User: The target is a Disease resistance R13L4/SHOC-2-like LRR domain-containing protein from Poaceae, possibly just one domain of it.

Target sequence: MATMVNLFSLSIRIKQVTQEILHTHGNLHSLLDLELKSEAADDAVEMLIVCSSRFKSLKIFRLYGPIMGLIFEAGAMPQLEQLSIEIRACQGQSGLAENSDLGIHHLTSLRDLNIWINCGGAQMEEVEMLEAAITNAINLLPNKPKPQFYRENQDNMVTNEAHV

Starting minibinder: SKRFRFRDEDGYEANVRATSVDEEKRITKFRVEKPNGKVLDVELEEKTDTVYEADVIMPNGDERLMTLKGDGPMTPVQVFFVVLQLVLPQ

Structure prediction before any mutation:
């Protein structure tokens, strides 16, 4: 008979972060710290959804590397205090405005937010819209976390001729 | 080497065996063989009695590199079964 062990920290480096990983790891009720590093280049194959009641004890979540998108459902990660994610500004998700804040307004315990924005291929307007959507979401949170935005890959932004 | 049988979520049995044990380097290797011929390989390195690193080769060839920290001492077999639960095909 295998003896149960209580993992409190898990770090995974994987070719691609998938919904299956979130599903299988979301039942680790002792897990306090999760880091997922995707090694995929620009091959985002699915929207990632953190479902309600998953990761019940998680305090720290780090997700790096390109993903199609990320949404936190109401009740997801109810004790999450620190969120660090890398997202791309130019993935076209601005056309689906209901996902623009990633559901971050649901993270009621959040105290610290670090967002790495890959600006490659994006217009400045897209970057600013993403930052504003996230800022608006966190303004609704009870702990009033202060977001830290880190713009990267700015040299590869597109210049638009439309005056915004 | 030790062999275990287990039943996956779909009811298929698989054989698990430790393929090598290096107690000096604290490295234990496991192989999971499913009846359909698919193979999962797991190499565990004990960094401390509560911290393990795992190198998992999935049946499709993909590699997962994991660092696992428990709230108390863990054995390689205990960590292996945790890893197996995390990476089992569904």
């Amino acid at each position: 008979m295998a003896t149960m062990v209580n993992l409190f920290s898990l770090s995974i480096r994987i070719k691609q972060v998938t919904q299956e990983i979130l599903h299988t790891h979301g039942n680790l009720h002792s897990l306090l710290d999760l880091e997922l590093k995707s090694e995929a280049a620009d091959d985002a194959v699915e929207m990632l959804i953190v479902c309600s009641s998953r990761f019940k004890s998680l305090k720290i979540f780090r997700l790096y590397g390109p993903i199609m998108g990320l949404i936190f459902e109401a009740g997801a990660m109810p004790q999450l205090e620190q969120l660090s994610i890398e997202i791309r500004a130019c993935q076209g998700q601005s056309g689906l405005a209901e996902n623009s804040d990633l559901g971050i307004h649901h993270l009621t315990s959040l105290r610290d937010l670090n967002i790495w924005i890959n600006c490659g291929g994006a217009q400045m307007e897209e970057v600013e819209m993403l930052e504003a959507a996230i800022t608006n979401a966190i303004n609704l949170l009870p702990n009033k976390p202060k977001p830290q935005f880190y713009r990267e890959n700015q040299d590869n932004m597109v210049t638009n001729e439309a005056h915004v | 080497s030790k062999r275990f049988r287990f039943r996956d979520e779909d009811g298929y049995e698989a054989n698990v065996r430790a393929t090598s044990v290096d107690e000096e380097k604290r490295i234990t290797k496991f192989r999971v063989e499913k009846p359909n011929g698919k193979v999962l390989d797991v190499e565990l390195e004990e960094k401390t009695d509560t911290v393990y690193e795992a190198d998992v080769i999935m049946p499709n060839g993909d590699e997962r590199l994991m660092t696992l920290k428990g709230d108390g001492p863990m054995t390689p077999v205990q960590v292996f079964f945790v890893v197996l639960q995390l990476v089992l095909p569904q």

Reply: Every structure and binding outcome discussed here is a computational prediction, not a measurement.

User: Binder L86, in the helix, rests against target L10, H25 and L28. Does L86→V make the binder stick better?

Reply: No, it makes predicted binding far worse, so the starting design stays. V86 keeps target L10 and H25 but loses L28, probably because valine is too short to fill this largely hydrophobic patch.

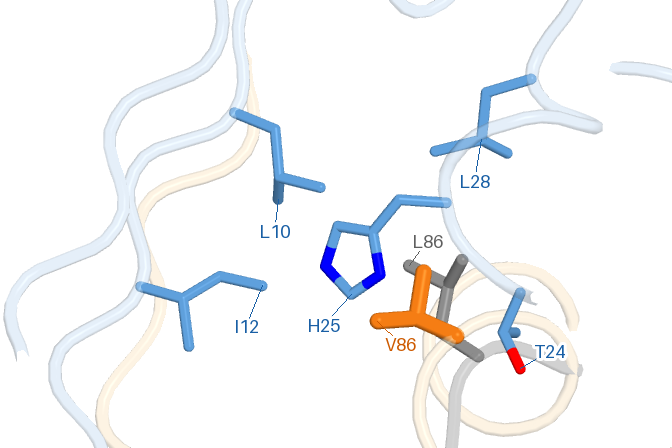
L86→V, with the old side chain gray, the new one orange, and target L10, I12, T24, H25 and L28 blue. Each close-up shows one of several predicted models, with close polar atoms joined by dashes; only those that persist from model to model count as bonds in the text.

User: Binder strand residue L65 pairs backbones with target R13, as loop residue D71 does with target N6. Would L65→Y with D71→S be a stronger or weaker candidate?

Reply: Neither; it seems equivalent in the predictions and is set aside. Both backbone pairings survive, which may explain the tolerance, and binder F81 gains contact with target M1.

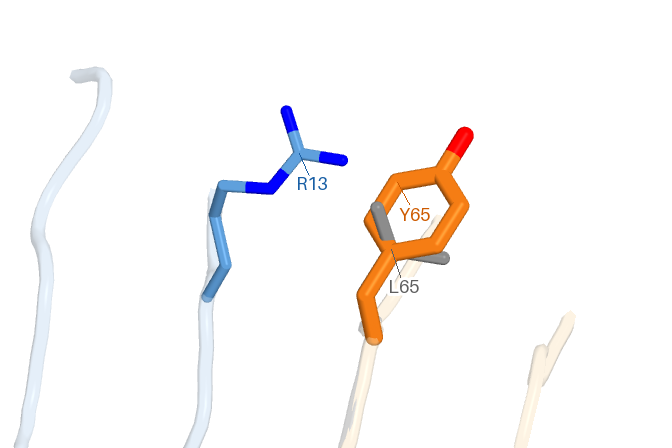
L65→Y beside target R13.

User: The binder's terminal Q90 only grazes target E20. Does Q90→D leave the target bound more firmly?

Reply: No, about as firmly in the model, so the starting design remains. D90 has no lasting target contact, and binder P89 meets target T24 without evident benefit.

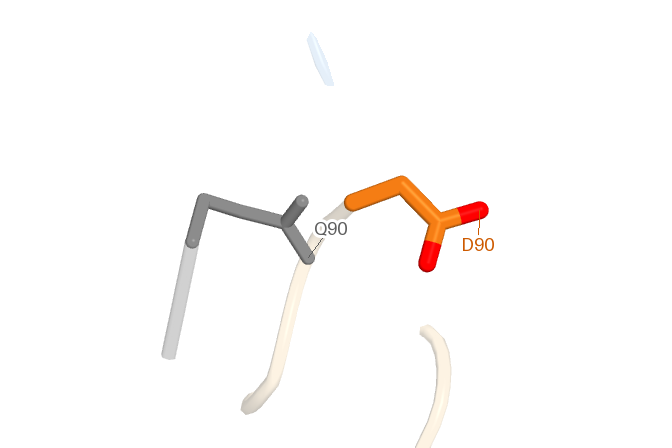
Q90→D, with the old binder laid onto the new pose and no target residue close enough to draw.

User: Binder strand residue E63 brushes target R13, I14 and K15, while D71 hydrogen-bonds to target N6. Do E63→P and D71→R improve binding?

Reply: Yes, they improve predicted binding, making this the best design so far. P63 remains peripheral. R71 keeps the backbone pairing with target N6, hydrogen-bonds to the backbones of V5 and S30, and lies against F8 and S30. Binder R64 gains target I12, while binder M74 and V82 lose target V5 and L7, respectively. Arginine's reach is a plausible cause, but the two changes are not separated.

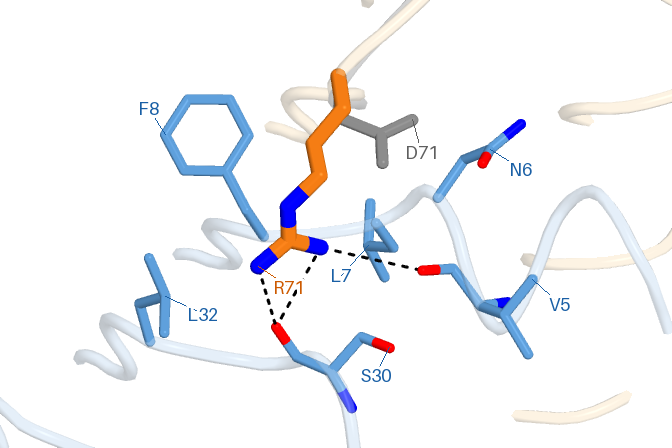
D71→R among target V5, N6, F8 and S30.

User: Binder D62 forms a salt bridge with target K15, and L86 now touches target M4, L10, H25 and L28. Would D62→P with L86→I be stronger or weaker?

Reply: Far weaker, the predictions suggest, so both are dropped. P62 touches target K15 without the salt bridge, and I86 loses target M4 and L28. Either the missing charge or isoleucine's different branching could be responsible.

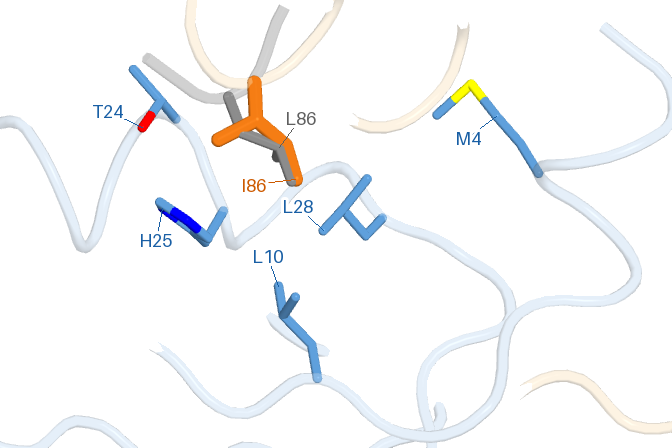
L86→I near target M4, L10, H25 and L28.

User: In the binder strand, L65 lies along target R13 and M66 against target I12. Do L65→V and M66→Q hold the target more firmly than the best design so far?

Reply: No, about as firmly by prediction, and neither is kept. Both contacts persist, and binder R64 adds a hydrogen bond to target H25. These positions seem to tolerate different side chains while the strands stay paired.

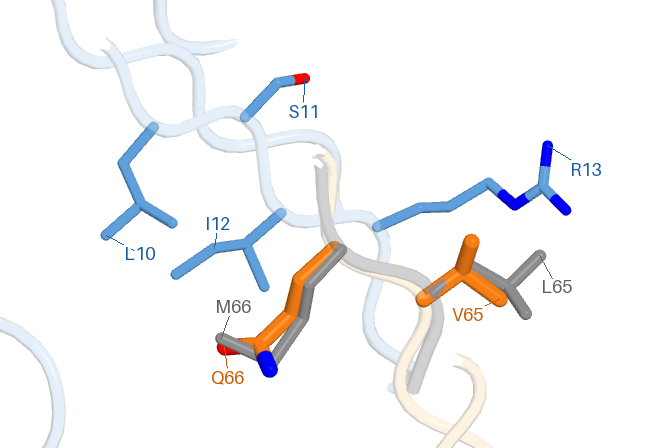
L65→V and M66→Q opposite target L10, S11, I12 and R13.

User: Binder L86 sits against target M4, L10, H25 and L28, while loop residue P89 skims target E20. Do L86→A and P89→Y make the binder stick better?

Reply: No, computed binding is far worse, and both are discarded. A86 only grazes target T24 and H25, and Y89 finds no stable partner. Emptying the hydrophobic patch is the likely cost, echoing the valine result.

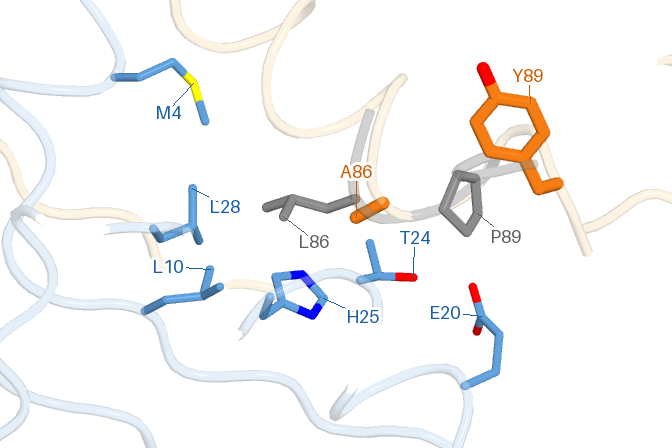
L86→A and P89→Y with target M4, L10, E20, T24, H25 and L28.

User: Binder strand residue R64 leans on target I12 and I14. Would R64→W be a stronger or weaker candidate?

Reply: Stronger, it seems from the model, so W64 joins the best design so far. It keeps both contacts and also reaches I21 in a target helix. A broad aromatic ring probably suits this isoleucine cluster better than a charged side chain does.

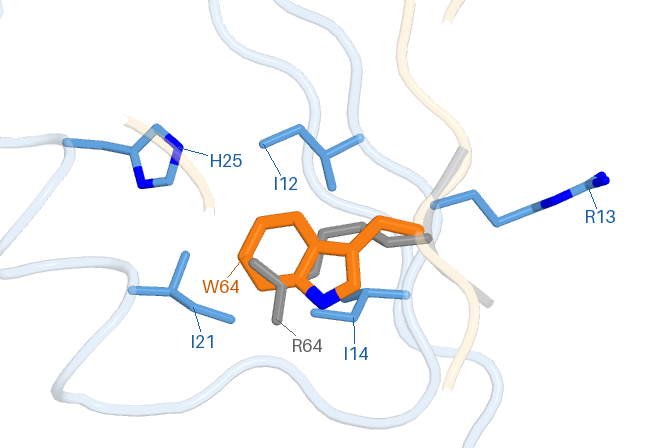
R64→W beside target I12, I14 and I21.

User: Binder loop residue M74 hardly reaches target T3, and helix residue Q85 touches target M4. Do M74→A and Q85→N give a firmer hold?

Reply: No, the predicted hold is about the same, so neither is carried forward. A74 meets target V5, while N85 loses target M4 and only brushes T24. Small gains and losses may cancel.

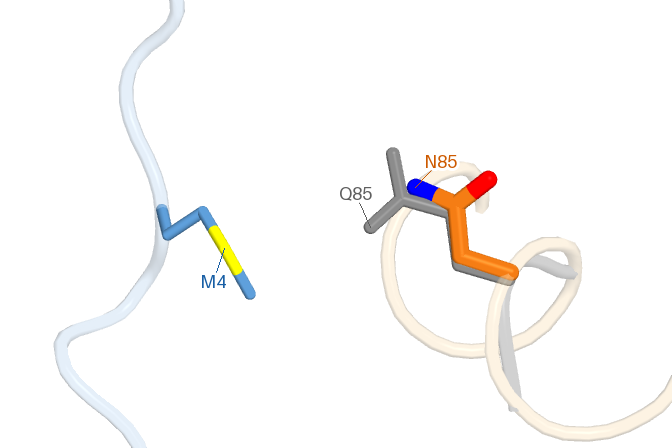
Q85→N near target M4.

User: Binder loop residue D10 has no consistent target contact, while helix residue V82 touches target T3 and M4. Do D10→Q and V82→M help the binder stick?

Reply: Yes, they improve modelled binding, and both enter the best design so far. M82 keeps those contacts and adds target L7, while binder Q90 gains a hydrogen bond to target T24. Q10 still has no regular partner, so methionine's longer nonpolar chain is the likelier explanation, though no design isolates it.

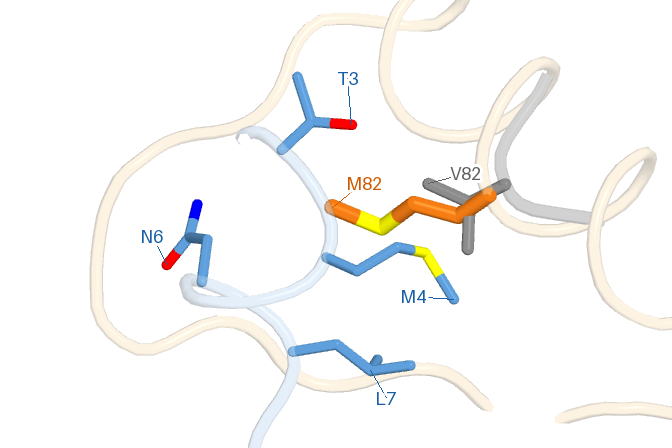
V82→M among target T3, M4, N6 and L7.

User: Binder K69 pairs backbones with target F8 and S9, and L86 occupies the patch around target L10 and L28. Would K69→R with L86→E be stronger or weaker?

Reply: Far weaker, by prediction, so neither stays. R69 preserves the pairing. E86 hydrogen-bonds to target H25 but loses M4, L10 and L28, suggesting that a polar bond cannot repay the cost of placing a charge among hydrophobic residues.

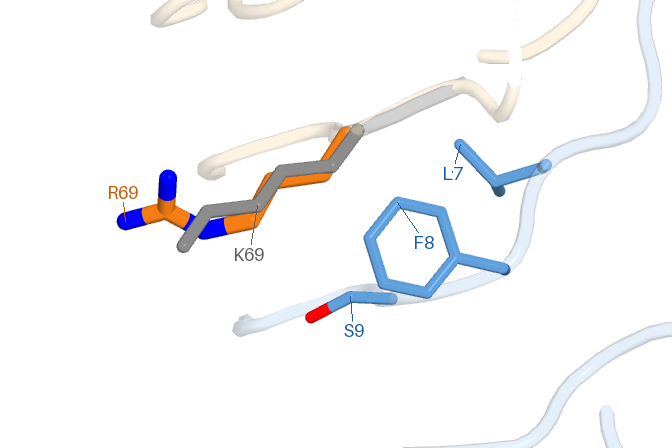
K69→R opposite target L7, F8 and S9.

User: Binder M82 contacts target T3, M4 and L7, and Q90 hydrogen-bonds to target T24. Do M82→Y and Q90→I leave the target bound more firmly?

Reply: No, just about as firmly in the model, so the best design so far stands. Y82 keeps target M4 and L7 but loses T3, and I90 trades the hydrogen bond for contact with target E20 and I21. The exchange appears roughly even.

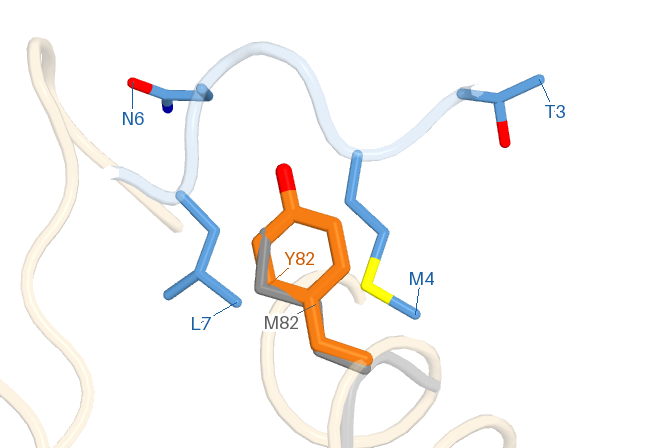
M82→Y near target T3, M4, N6 and L7.

User: Binder W64 spans target I12, I14 and I21. Does W64→L make the binder stick better?

Reply: No, it makes predicted binding worse, so W64 stays. L64 touches target I12 and I14 but misses I21, as arginine does. This suggests that the position needs breadth as well as hydrophobicity.

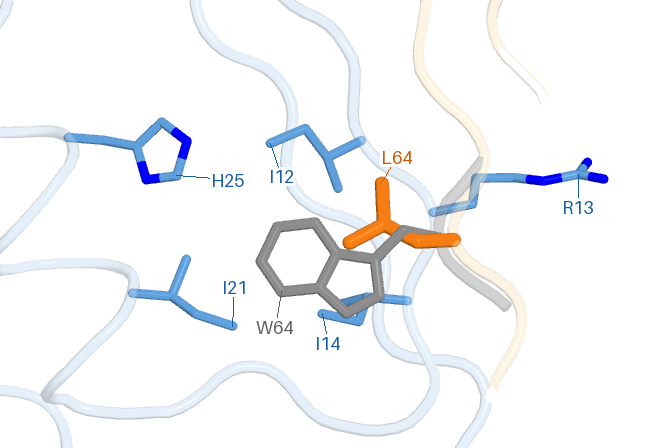
W64→L beside target I12, I14 and I21.

User: Binder strand residue L68 nestles against target L7 and L10. Would L68→Y be a stronger or weaker candidate?

Reply: Weaker, it seems from the prediction, so L68 remains. Y68 touches the same residues, but binder W64 loses target I12 and binder L86 loses target M4. The bulkier ring may disturb the fit of its neighbors.

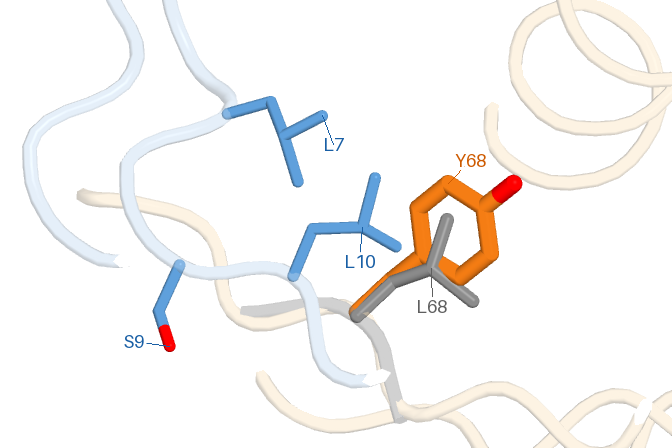
L68→Y against target L7, S9 and L10.

User: Binder L65 runs alongside target R13, and L86 meets target M4, L10, H25 and L28. Do L65→A and L86→Y hold the target more firmly?

Reply: No, less firmly in the model, and both are dropped. A65 retains its contacts, while Y86 exchanges target M4 for L7. Tyrosine still reaches target L28, so shape may matter as well as reach, although the alanine could contribute.

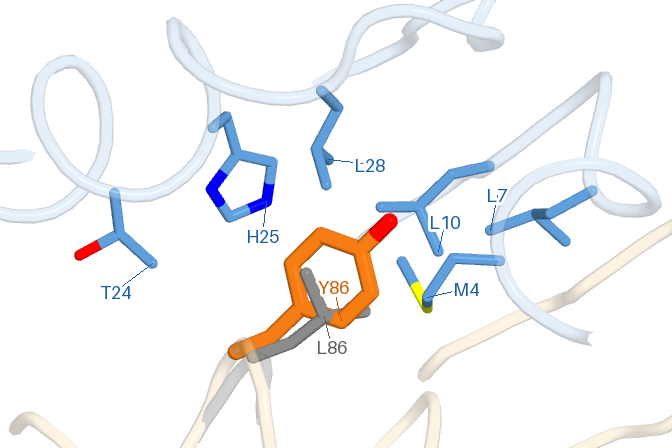
L86→Y among target M4, L7, L10, H25 and L28.

User: Binder L65 pairs with target R13, and M82 covers target T3, M4 and L7. Do L65→E and M82→Y improve binding?

Reply: No, predicted binding stays roughly where it is, so neither is adopted. E65 adds a salt bridge to target R13, while Y82 keeps only target M4. The bridge may be worth little, or may be offset by the lost packing.

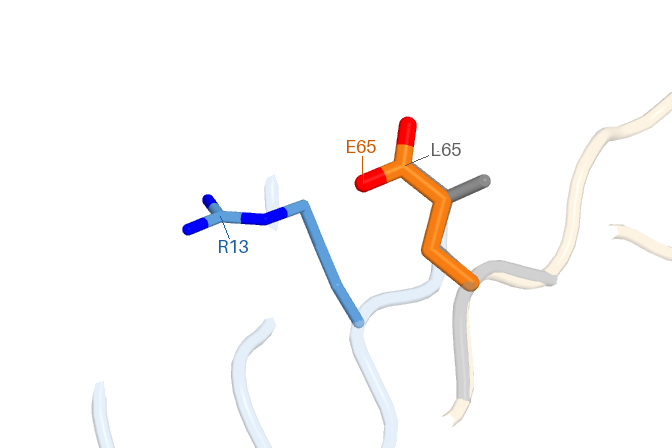
L65→E beside target R13.

User: Binder R71 engages target V5, N6, F8 and S30, while L86 fills the patch around target L10 and L28. Would R71→S with L86→A be stronger or weaker?

Reply: Weaker, the model suggests, so the best design so far is unchanged. S71 holds only target N6, A86 just skims target T24 and H25, and binder M82 shifts from target T3 and M4 to V5. Both shortened side chains may contribute.

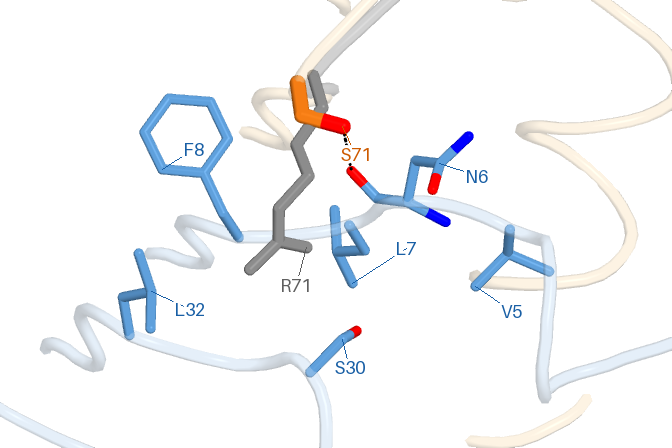
R71→S near target V5, N6, F8 and S30.

User: Binder K69 pairs with target F8 and S9, and R71 reaches target V5, N6, F8 and S30. Do K69→R and R71→K leave the target bound more firmly?

Reply: No, about as firmly by prediction, and neither is kept. R69 preserves the pairing. K71 retains target N6 and F8 but lacks the hydrogen bonds to V5 and S30, which suggests those bonds are dispensable.

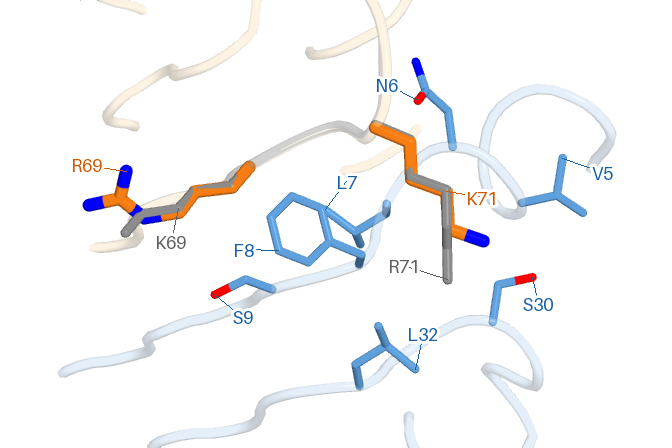
R71→K and K69→R with target V5, N6, F8, S9 and S30.

User: Which design is best overall, and what does this target want from a binder?

Reply: The best carries D10→Q, E63→P, R64→W, D71→R and V82→M. It is predicted to bind far better than the start, with a confidently modelled interface.

Final sequence: SKRFRFRDEQGYEANVRATSVDEEKRITKFRVEKPNGKVLDVELEEKTDTVYEADVIMPNGDPWLMTLKGRGPMTPVQVFFMVLQLVLPQ

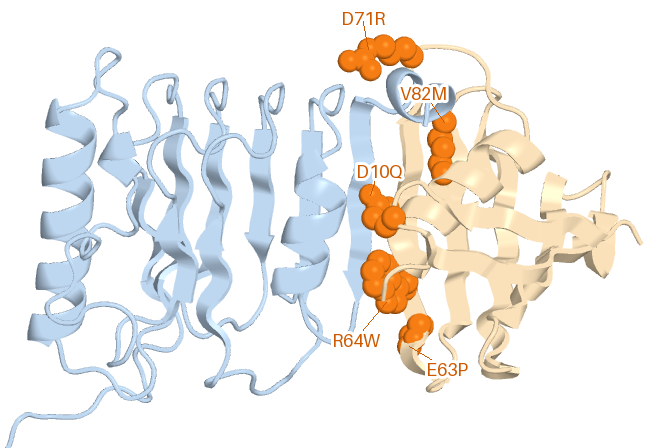
The final complex, with the target pale blue, the binder pale orange and side chains that differ from the start as orange spheres.

The predictions favor a binder strand whose residues 65, 67 and 69 pair backbones with target R13, S11, S9 and F8, with some freedom in the side chains at binder 65, 66 and 69. Around it, they favor well-fitted hydrophobic groups: tryptophan at 64 across target I12, I14 and I21, leucine at 68 against target L7 and L10, and above all leucine at 86 against target M4, L10, H25 and L28. Less certainly, since the evidence comes from paired changes, they favor a long, positively charged residue at 71 near target N6 and F8, and methionine or another large side chain at 82.

They argue against shrinking binder W64 to leucine, enlarging L68 to tyrosine, or replacing L86, since every design with a smaller, differently branched, aromatic or charged residue at 86 is predicted to bind worse.